Antibody Fv variants against molybdopterin converting factor subunit 1

The target was molybdopterin converting factor subunit 1 from Chara braunii.

Target sequence, whose residues carry no prefix: MPAKIKVRVLFFALVKELLGKAATTMELDEGTDTARLLQLLTTKFPALKSISGSVMIAVNREYVYSPVRINNGDEIAFFPPISGG

Starting Fv, with heavy (H:) and light (L:) chains each numbered sequentially: VH: DVQLQESGPSLVKPSQTLSLTCSVTGDSSTILQWSWIRKFPGNRLEYMGYVDDDGDTNYNPSLKSRISITRDTSKNQYYLDLNSVTTEDTATYYCANSLGDYWGQGTLVTVSA VL: DIVLTQSPATLSVTPGNSVSLSCRASQSVLNNVHWYQQKSHESPRLLIKFADERVSGIPSRFSGSGSGTDFTLSINSVETEDFGMYFCQQIAYGTVTFGGGTKLEIK

Co-folded model of the target and the binder:
């Protein structure tokens, strides 16, 4: 059985409004990356799918621009897309 | 495959609590939110709320003072409690996953003196 | 509250003809609209999710379109098994609501 990790997920601005939720805790398989986490969140909160291709992600308050591995205790934040970027 | 089945009383008296059980069988590992929906006479559907895999709930504001949705993960069961019912709560009650691809058969609950 | 208004309330059609069912939201819900069919004595059946994604196993004569506030379910060449109730549902902004339904009946 794969080992599990626990993470805190935060939703900001339009993402928070769209989901009606500011945060959730997730249990993930060890080795899960941020792309997989987004897929799981879209399953859990279907409204996220409407913007999932364009959300910005930060891990422990640092933006990431490609998939990165998630560790136990990480804080992953999701923001709406930045225009003009 | 996943199967959902509602069970509980078919007749409840006004002012009592309506309590229903949703029993889930099959591989439900991909289902992260479980919902209750009811259909009134006249074909109107009302979403009542969900409980998710973390135990968090989200309730229809019109029911928030009277509704409780809970779960027992060891039994793979999800419960609806609706307090202080009136005849206006007479409906067919469904459990479903929140994506809407699995539904129970529905159970008619009549609220009558 | 987000209100979904479905029109018409009843739509009479001869089998073989095509129809469009309307769902209008009181405010933008992006593409967060699902469509269900419900026949007598059956549970609702998900047809279309996220405005335009046909669910696996749903016949290709069913299609969905729209975004924002205006959504359409189209049925090309209606078959006799298609008669029944059709509901739209929105799932945006931490809320879930259903439209009042359109009854599709034989002309």
């Amino acid at each position: 059985m794969p080992a599990k990790i626990k993470v805190r997920v935060l939703f900001f601005a339009l993402v928070k409004e769209l989901l009606g939720k500011a945060a959730t805790t997730m249990e993930l398989d060890e080795g899960t990356d941020t792309a997989r986490l987004l897929q799981l969140l879209t399953t859990k909160f279907p409204a996220l799918k409407s913007i999932s291709g364009s959300v910005m992600i930060a891990v422990n308050r640092e933006y990431v621009y490609s998939p990165v591995r998630i560790n136990n205790g990480d804080e992953i934040a999701f923001f709406p897309p930045i225009s003009g970027g | 495959d996943v199967q959902l089945q509602e069970s509980g009383p078919s007749l409840v008296k006004p002012s009592q609590t309506l309590s229903l059980t949703c029993s889930v069988t099959g591989d439900s590992s991909t289902i992260l939110q479980w919902s209750w929906i009811r259909k009134f006479p006249g074909n109107r559907l009302e979403y009542m709320g969900y409980v998710d895999d973390d135990g968090d709930t989200n309730y229809n504001p019109s029911l928030k003072s009277r509704i409780s949705i809970t779960r027992d993960t060891s039994k793979n069961q999800y419960y609806l409690d609706l307090n202080s019912v009136t005849t206006e709560d007479t409906a067919t009650y469904y459990c479903a996953n929140s994506l809407g691809d699995y539904w129970g058969q529905g159970t008619l609950v009549t609220v009558s003196a | 509250d987000i209100v979904l208004t479905q029109s018409p309330a009843t739509l009479s059609v001869t089998p073989g003809n095509s129809v469009s069912l309307s769902c209008r939201a009181s405010q933008s819900v992006l593409n967060n609209v699902h469509w269900y069919q419900q026949k007598s004595h059956e549970s609702p059946r998900l047809l279309i999710k996220f405005a335009d994604e046909r669910v696996s196993g749903i016949p290709s004569r069913f299609s969905g379109s729209g975004s924002g506030t205006d959504f359409t379910l189209s049925i090309n060449s209606v078959e006799t098994e298609d008669f029944g109730m059709y509901f739209c549902q929105q799932i945006a902004y931490g809320t879930v609501t259903f439209g009042g339904g359109t009854k599709l009946e034989i002309k």

All structures and binding outcomes described here are computed predictions, and none was measured.

The first variant combined H:Tyr50→Phe in CDR-H2 with L:Glu53→Trp in CDR-L2. The tyrosine had only grazed Phe45, while the glutamate formed a salt bridge with Lys49. The pair ranked level with the starting design and was not kept. H:Phe50 made no lasting contact, L:Trp53 packed against Lys49, and L:Asn31 gained a hydrogen bond to Ser50. A ring lying along the lysine's carbon chain may have roughly made up for the lost charge pair.

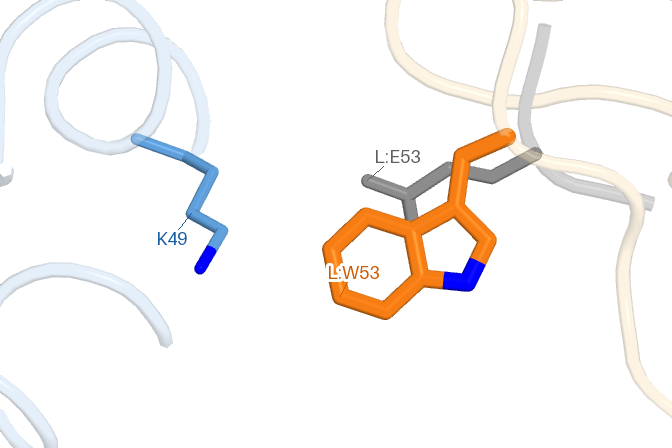
L:Glu53→Trp beside Lys49, with the old side chain in gray, the new one in orange and target residues in blue. Throughout, dashed lines are the polar contacts of just the one model drawn; the text counts only contacts that most of the models share.

L:Asn32→Leu changed a CDR-L1 residue that rested on Ala47. The modelled interface improved, making this the best design so far. The leucine kept the Ala47 contact and also reached Leu18 and Ser50. In this background, a nonpolar side chain probably helped by covering more of the largely nonpolar patch where these helical residues meet.

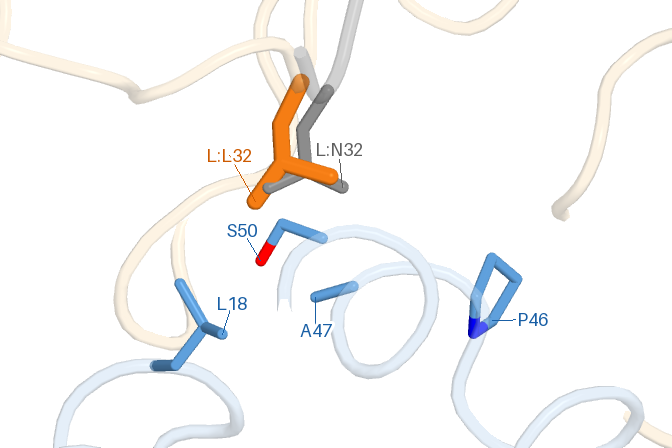
L:Asn32→Leu with Leu18, Pro46, Ala47 and Ser50.

Next came H:Leu32→Tyr in CDR-H1 together with H:Leu99→Val in CDR-H3. H:Leu32 packed on Thr43 and Lys44, whereas H:Leu99, which began against Pro46, by now had no steady contact. The variant ranked better, and both mutations were carried forward. The tyrosine kept the same partners, and the valine brushed Thr43 and Pro46. H:Asp54 gained a salt bridge to Lys21 and packing on Thr24, while H:Gln33 lost its hydrogen bond to the Lys44 backbone and H:Asp52 stopped packing on that lysine. A broad ring may suit Thr43 and Lys44, but the two mutations were not tested apart here.

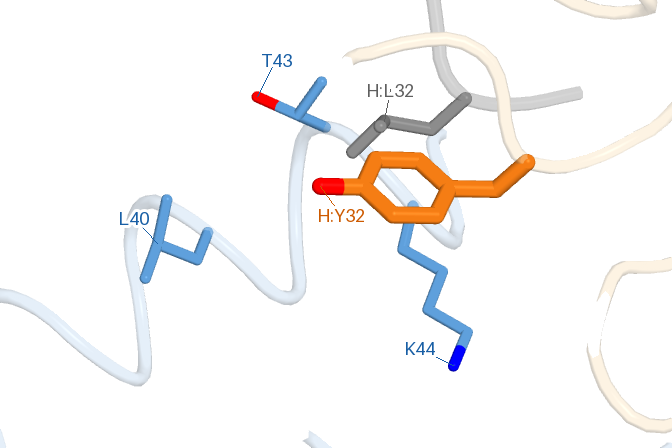
H:Leu32→Tyr with Leu40, Thr43 and Lys44.

L:Asn31→Lys replaced a CDR-L1 side chain that lay against Ser50. The ranking did not move, so the asparagine stayed. The lysine found no stable partner, which suggests that the original contact contributed little.

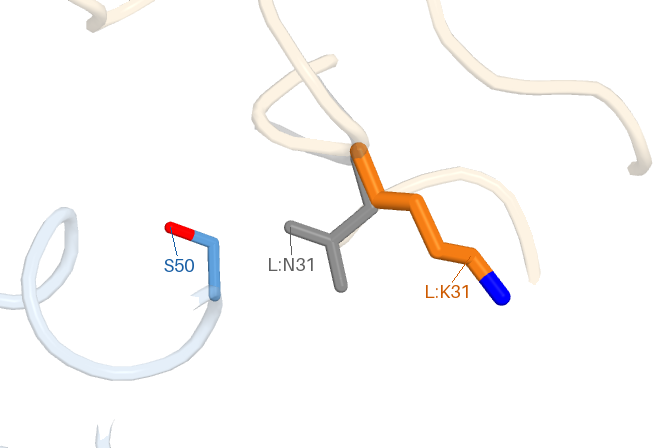
L:Asn31→Lys near Ser50.

Another variant paired L:Leu30→Phe in CDR-L1 with L:Phe50→Asn in CDR-L2. The leucine packed on Leu18 and Ser50, and the phenylalanine on Pro46 and Lys49. The modelled interface deteriorated, and both mutations were dropped. L:Phe30 retained the leucine's partners, but L:Asn50 left Pro46 and scarcely reached Lys49. Losing an aromatic face against the proline is a plausible cause, although a poorer fit at L:30 could have contributed.

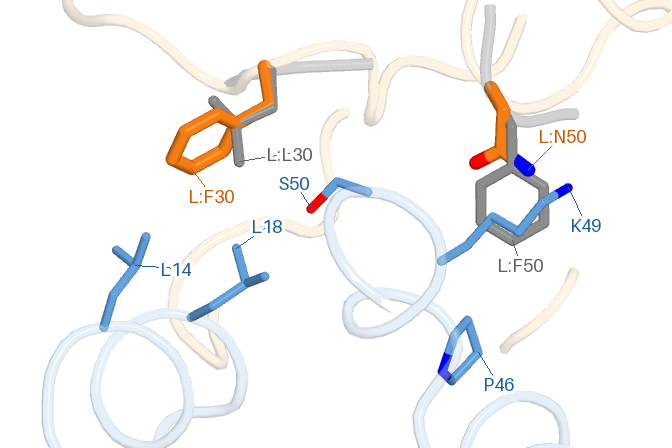
L:Leu30→Phe and L:Phe50→Asn with Leu14, Leu18, Pro46, Lys49 and Ser50.

H:Val99→Leu and L:Leu32→Asn, both returns to the starting residue, were then combined with H:Asp101→Glu in CDR-H3. The valine had lightly touched Thr43 and Pro46, the leucine covered Leu18, Ala47 and Ser50, and the aspartate had no regular contact. This combination ranked better and became the best design so far. H:Leu99 packed on Pro46 as L:Ile91 lost contact with it, L:Asn32 touched only Ala47, and H:Glu101 stayed off the target. Fuller packing from CDR-H3 may have helped, but the contacts do not clearly explain the gain. Leucine at L:32, useful earlier, was evidently dispensable in this setting.

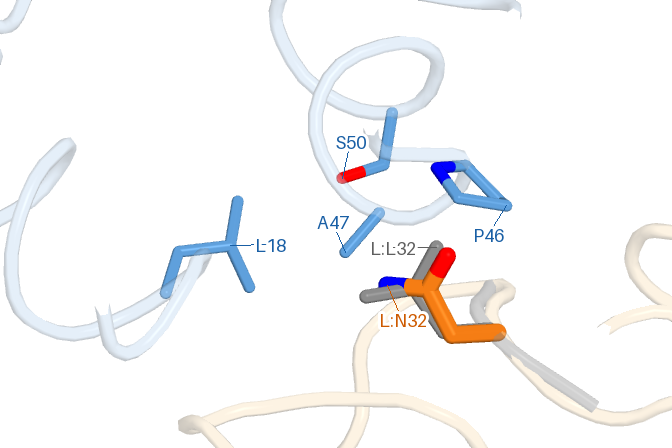
L:Leu32→Asn with Leu18, Pro46, Ala47 and Ser50.

The next variant carried H:Asp52→Thr in CDR-H2, L:Asn31→Ser in CDR-L1 and L:Tyr93→Asn in CDR-L3. At this stage H:Asp52 formed a salt bridge with Lys21, and L:Asn31 only skimmed Ser50. L:Tyr93 packed on Glu17 and Leu18, with a backbone-to-backbone hydrogen bond to Leu18. The variant ranked far worse and was discarded. The Fv could not be placed on the target with confidence, so no new contacts could be read. Removing a charge pair and an aromatic contact at once may have weakened both sides of the modelled interface.

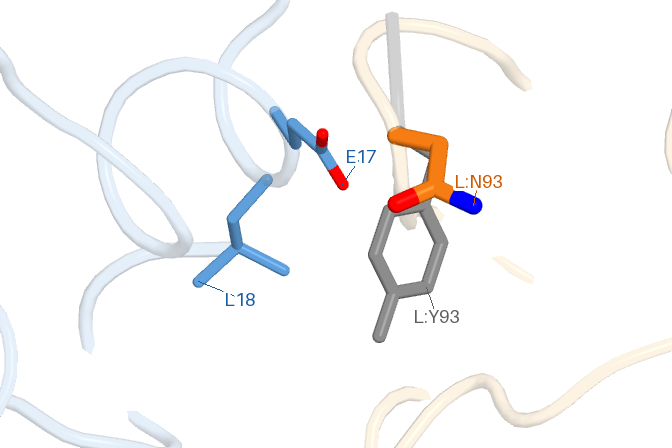
L:Tyr93→Asn with Glu17 and Leu18.

H:Tyr32→Phe was tried alongside L:Leu30→Thr. The tyrosine lay on Thr43 and Lys44, and the leucine on Leu18 and Ser50. The result ranked worse than the best design so far, which was retained. The phenylalanine packed on the same residues as the tyrosine, while the threonine hydrogen-bonded to Ser50 and no longer packed on Leu18. The new polar contact may have been poor compensation for leucine-to-leucine packing, though the missing tyrosine hydroxyl could also have mattered.

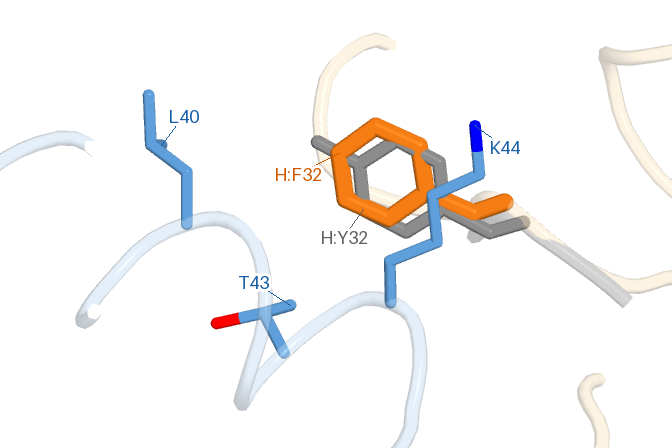
H:Tyr32→Phe with Leu40, Thr43 and Lys44.

L:Asn31→Asp put a negative charge where the asparagine made glancing contact with Ser50. The modelled interface was essentially unchanged in rank, and the mutation was left out. Both the aspartate and the neighbouring L:Asn32 formed hydrogen bonds to Ser50. Such bonds probably gain little when they merely replace bonds to water.

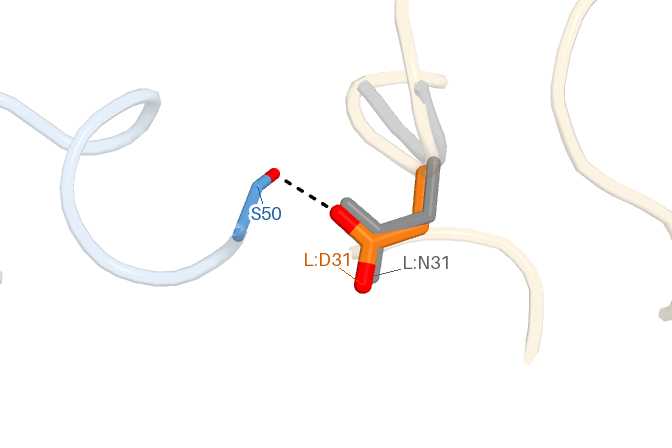
L:Asn31→Asp near Ser50.

L:Asn32→Arg and L:Phe50→Asp introduced opposite charges in place of residues that packed on Ala47 and on Pro46 and Lys49, respectively. The modelled interface deteriorated sharply, and neither was kept. The arginine packed on Lys49 and Ser50 and hydrogen-bonded to Ser50 and the Pro46 backbone. The aspartate paired with Lys49, and the L:Ala92 backbone bonded to Ser50. Elsewhere, H:Asp53 lost its salt bridge to Lys44, H:Asp54 its packing on Thr24, and L:Tyr93 its backbone bond to Leu18. These scattered losses suggest that the Fv shifted, giving up established contacts as well as the ring on Pro46.

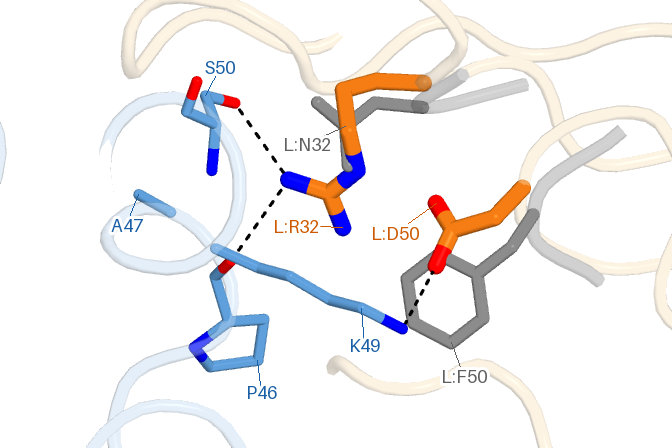
L:Asn32→Arg and L:Phe50→Asp with Pro46, Ala47, Lys49 and Ser50, the old binder overlaid on the new pose.

With L:Asn31→Leu, a nonpolar side chain replaced the asparagine at the edge of Ser50. It ranked about the same and was not adopted. The leucine made equally slight contact, so there was apparently little surface for it to bury.

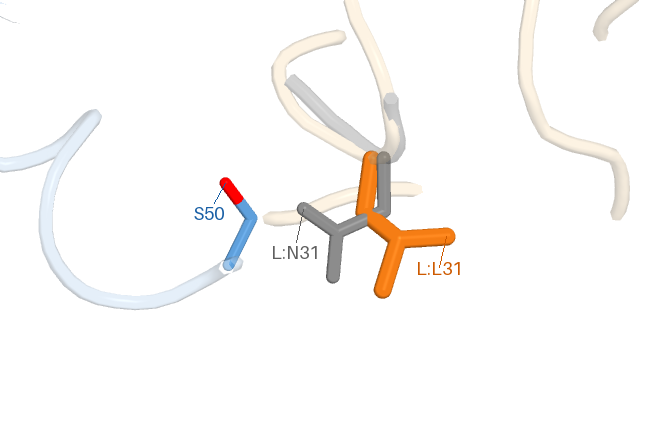
L:Asn31→Leu near Ser50.

A further variant combined H:Ser29→Lys in CDR-H1, H:Asp52→Ala and L:Arg54→Ser in CDR-L2. Of the original residues, only H:Asp52 held a steady contact, its salt bridge to Lys21. The combination ranked far worse and was set aside. The alanine just grazed Lys44, the other new residues stayed clear of the target, and H:Asp54 lost its Lys21 salt bridge and Thr24 packing. New contacts from H:Gln33 to the Lys44 backbone, L:Asn32 to Ser50 and L:Ile91 to Pro46 did not compensate. Removing an acid near the target's lysines is the likeliest cause, though indirect effects of the other mutations remain possible.

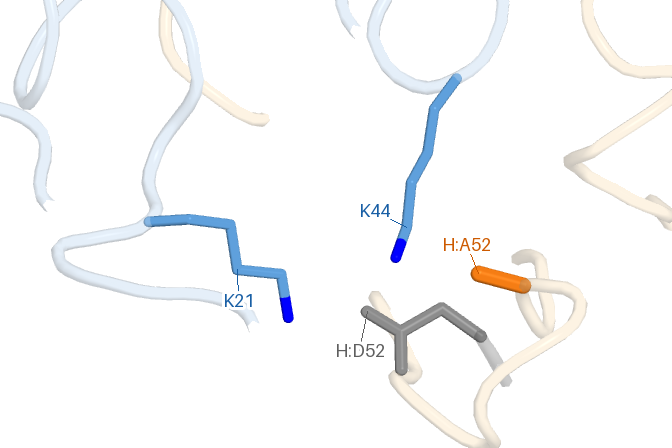
H:Asp52→Ala with Lys21 and Lys44.

L:Ala92→Trp enlarged a CDR-L3 residue that lightly touched Leu18 and Ala47. The modelled interface deteriorated markedly, so the alanine remained. The tryptophan packed on Leu14 and Leu18, and L:Asn31 bonded to Ser50, but H:Asp54 lost its packing on Thr24. Making room for the large ring may have disturbed the overall fit, although the contacts alone do not account for so large a drop.

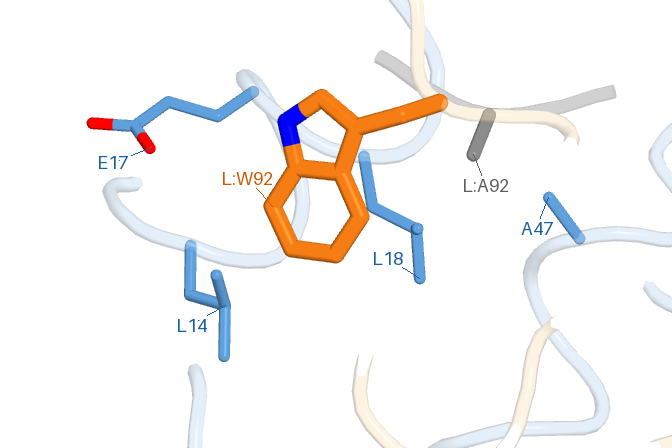
L:Ala92→Trp with Leu14, Glu17, Leu18 and Ala47.

L:Tyr93→Asn was then tested alone, replacing the ring that lay on Glu17 and Leu18 beside the backbone bond to Leu18. It ranked far worse and was rejected. The backbone bond survived while the packing disappeared, pointing to the ring itself as a major contributor. This mutation could by itself account for much of the drop in the earlier triple variant that contained it.

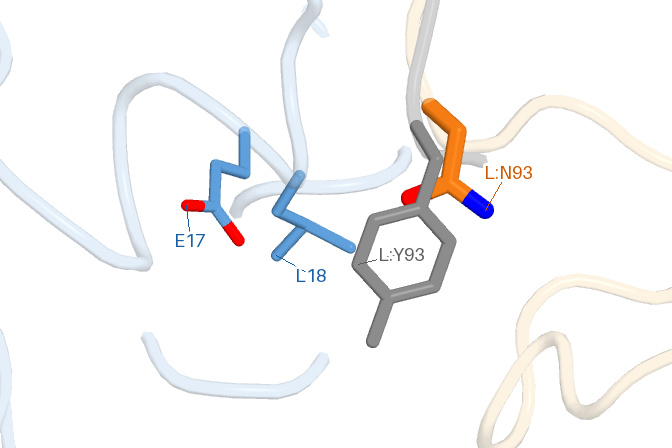
L:Tyr93→Asn on its own, with Glu17 and Leu18.

L:Asn31→Ile again altered the residue that brushed Ser50. This variant ranked worse, and the asparagine was kept. The isoleucine did pack on Ser50, so the contacts offer no explanation. Since lysine, aspartate and leucine were tolerated, its branching next to the backbone may have strained the loop.

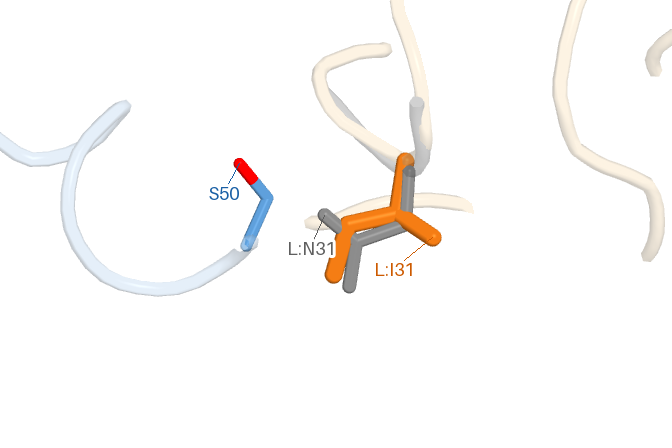
L:Asn31→Ile near Ser50.

H:Asp54→Ile changed a CDR-H2 residue that formed salt bridges with Lys21 and Lys44 and both packed on and hydrogen-bonded to Thr24. The modelled interface improved, and the mutation was kept. The isoleucine packed on Thr25, H:Tyr32 extended to Met26, and H:Gln33 regained its hydrogen bond to the Lys44 backbone. H:Asp52 lost its salt bridge to Lys21, and H:Leu99 its packing on Pro46. With other aspartates still facing the lysines, this charge was probably expendable, and a nonpolar side chain seems to have seated the heavy chain better against the target's strand.

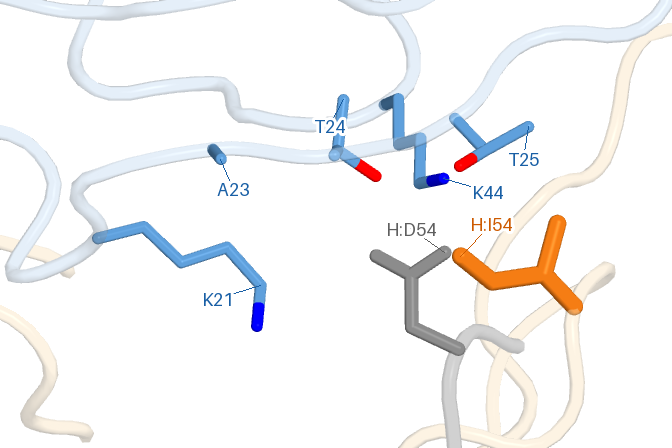
H:Asp54→Ile with Lys21, Ala23, Thr24, Thr25 and Lys44.

That variant was the best overall. It ranked far better than the start, had a confidently predicted interface, and differed by H:Leu32→Tyr, H:Asp54→Ile and H:Asp101→Glu.

Final sequence: VH: DVQLQESGPSLVKPSQTLSLTCSVTGDSSTIYQWSWIRKFPGNRLEYMGYVDDIGDTNYNPSLKSRISITRDTSKNQYYLDLNSVTTEDTATYYCANSLGEYWGQGTLVTVSA VL: DIVLTQSPATLSVTPGNSVSLSCRASQSVLNNVHWYQQKSHESPRLLIKFADERVSGIPSRFSGSGSGTDFTLSINSVETEDFGMYFCQQIAYGTVTFGGGTKLEIK

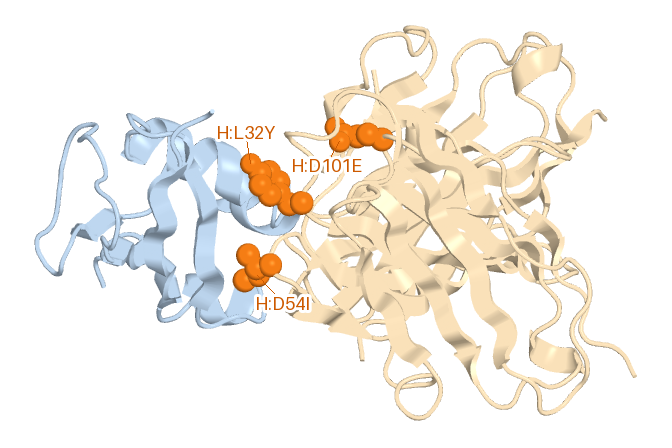
The whole final complex, with the target in pale blue, the binder in pale orange and side chains that differ from the start as orange spheres.

On the heavy chain, the predictions favored a balance of charge and packing. H:Asp52 and H:Asp53 paired with Lys44, H:Asp56 paired with Lys21, and H:Gln33 bonded to the Lys44 backbone. Beside them, nonpolar isoleucine at H:54 suited Thr25, and tyrosine at H:32 covered Met26, Thr43 and Lys44. Both variants that removed the acid at H:52 ranked far worse, though each carried other mutations.

On the light chain, the clearest predicted need was the L:Tyr93 ring on Glu17 and Leu18. Variants with several mutations also argued, less firmly, for leucine at L:30 against Leu18 and an aromatic ring at L:50 over Pro46 and Lys49. L:32 accepted asparagine or leucine against Ala47, while L:31 offered no gain and did worse as isoleucine. The predictions favor keeping L:92 small, avoiding the arginine and aspartate pair at L:32 and L:50, and preserving nonpolar packing over seeking extra hydrogen bonds to Ser50.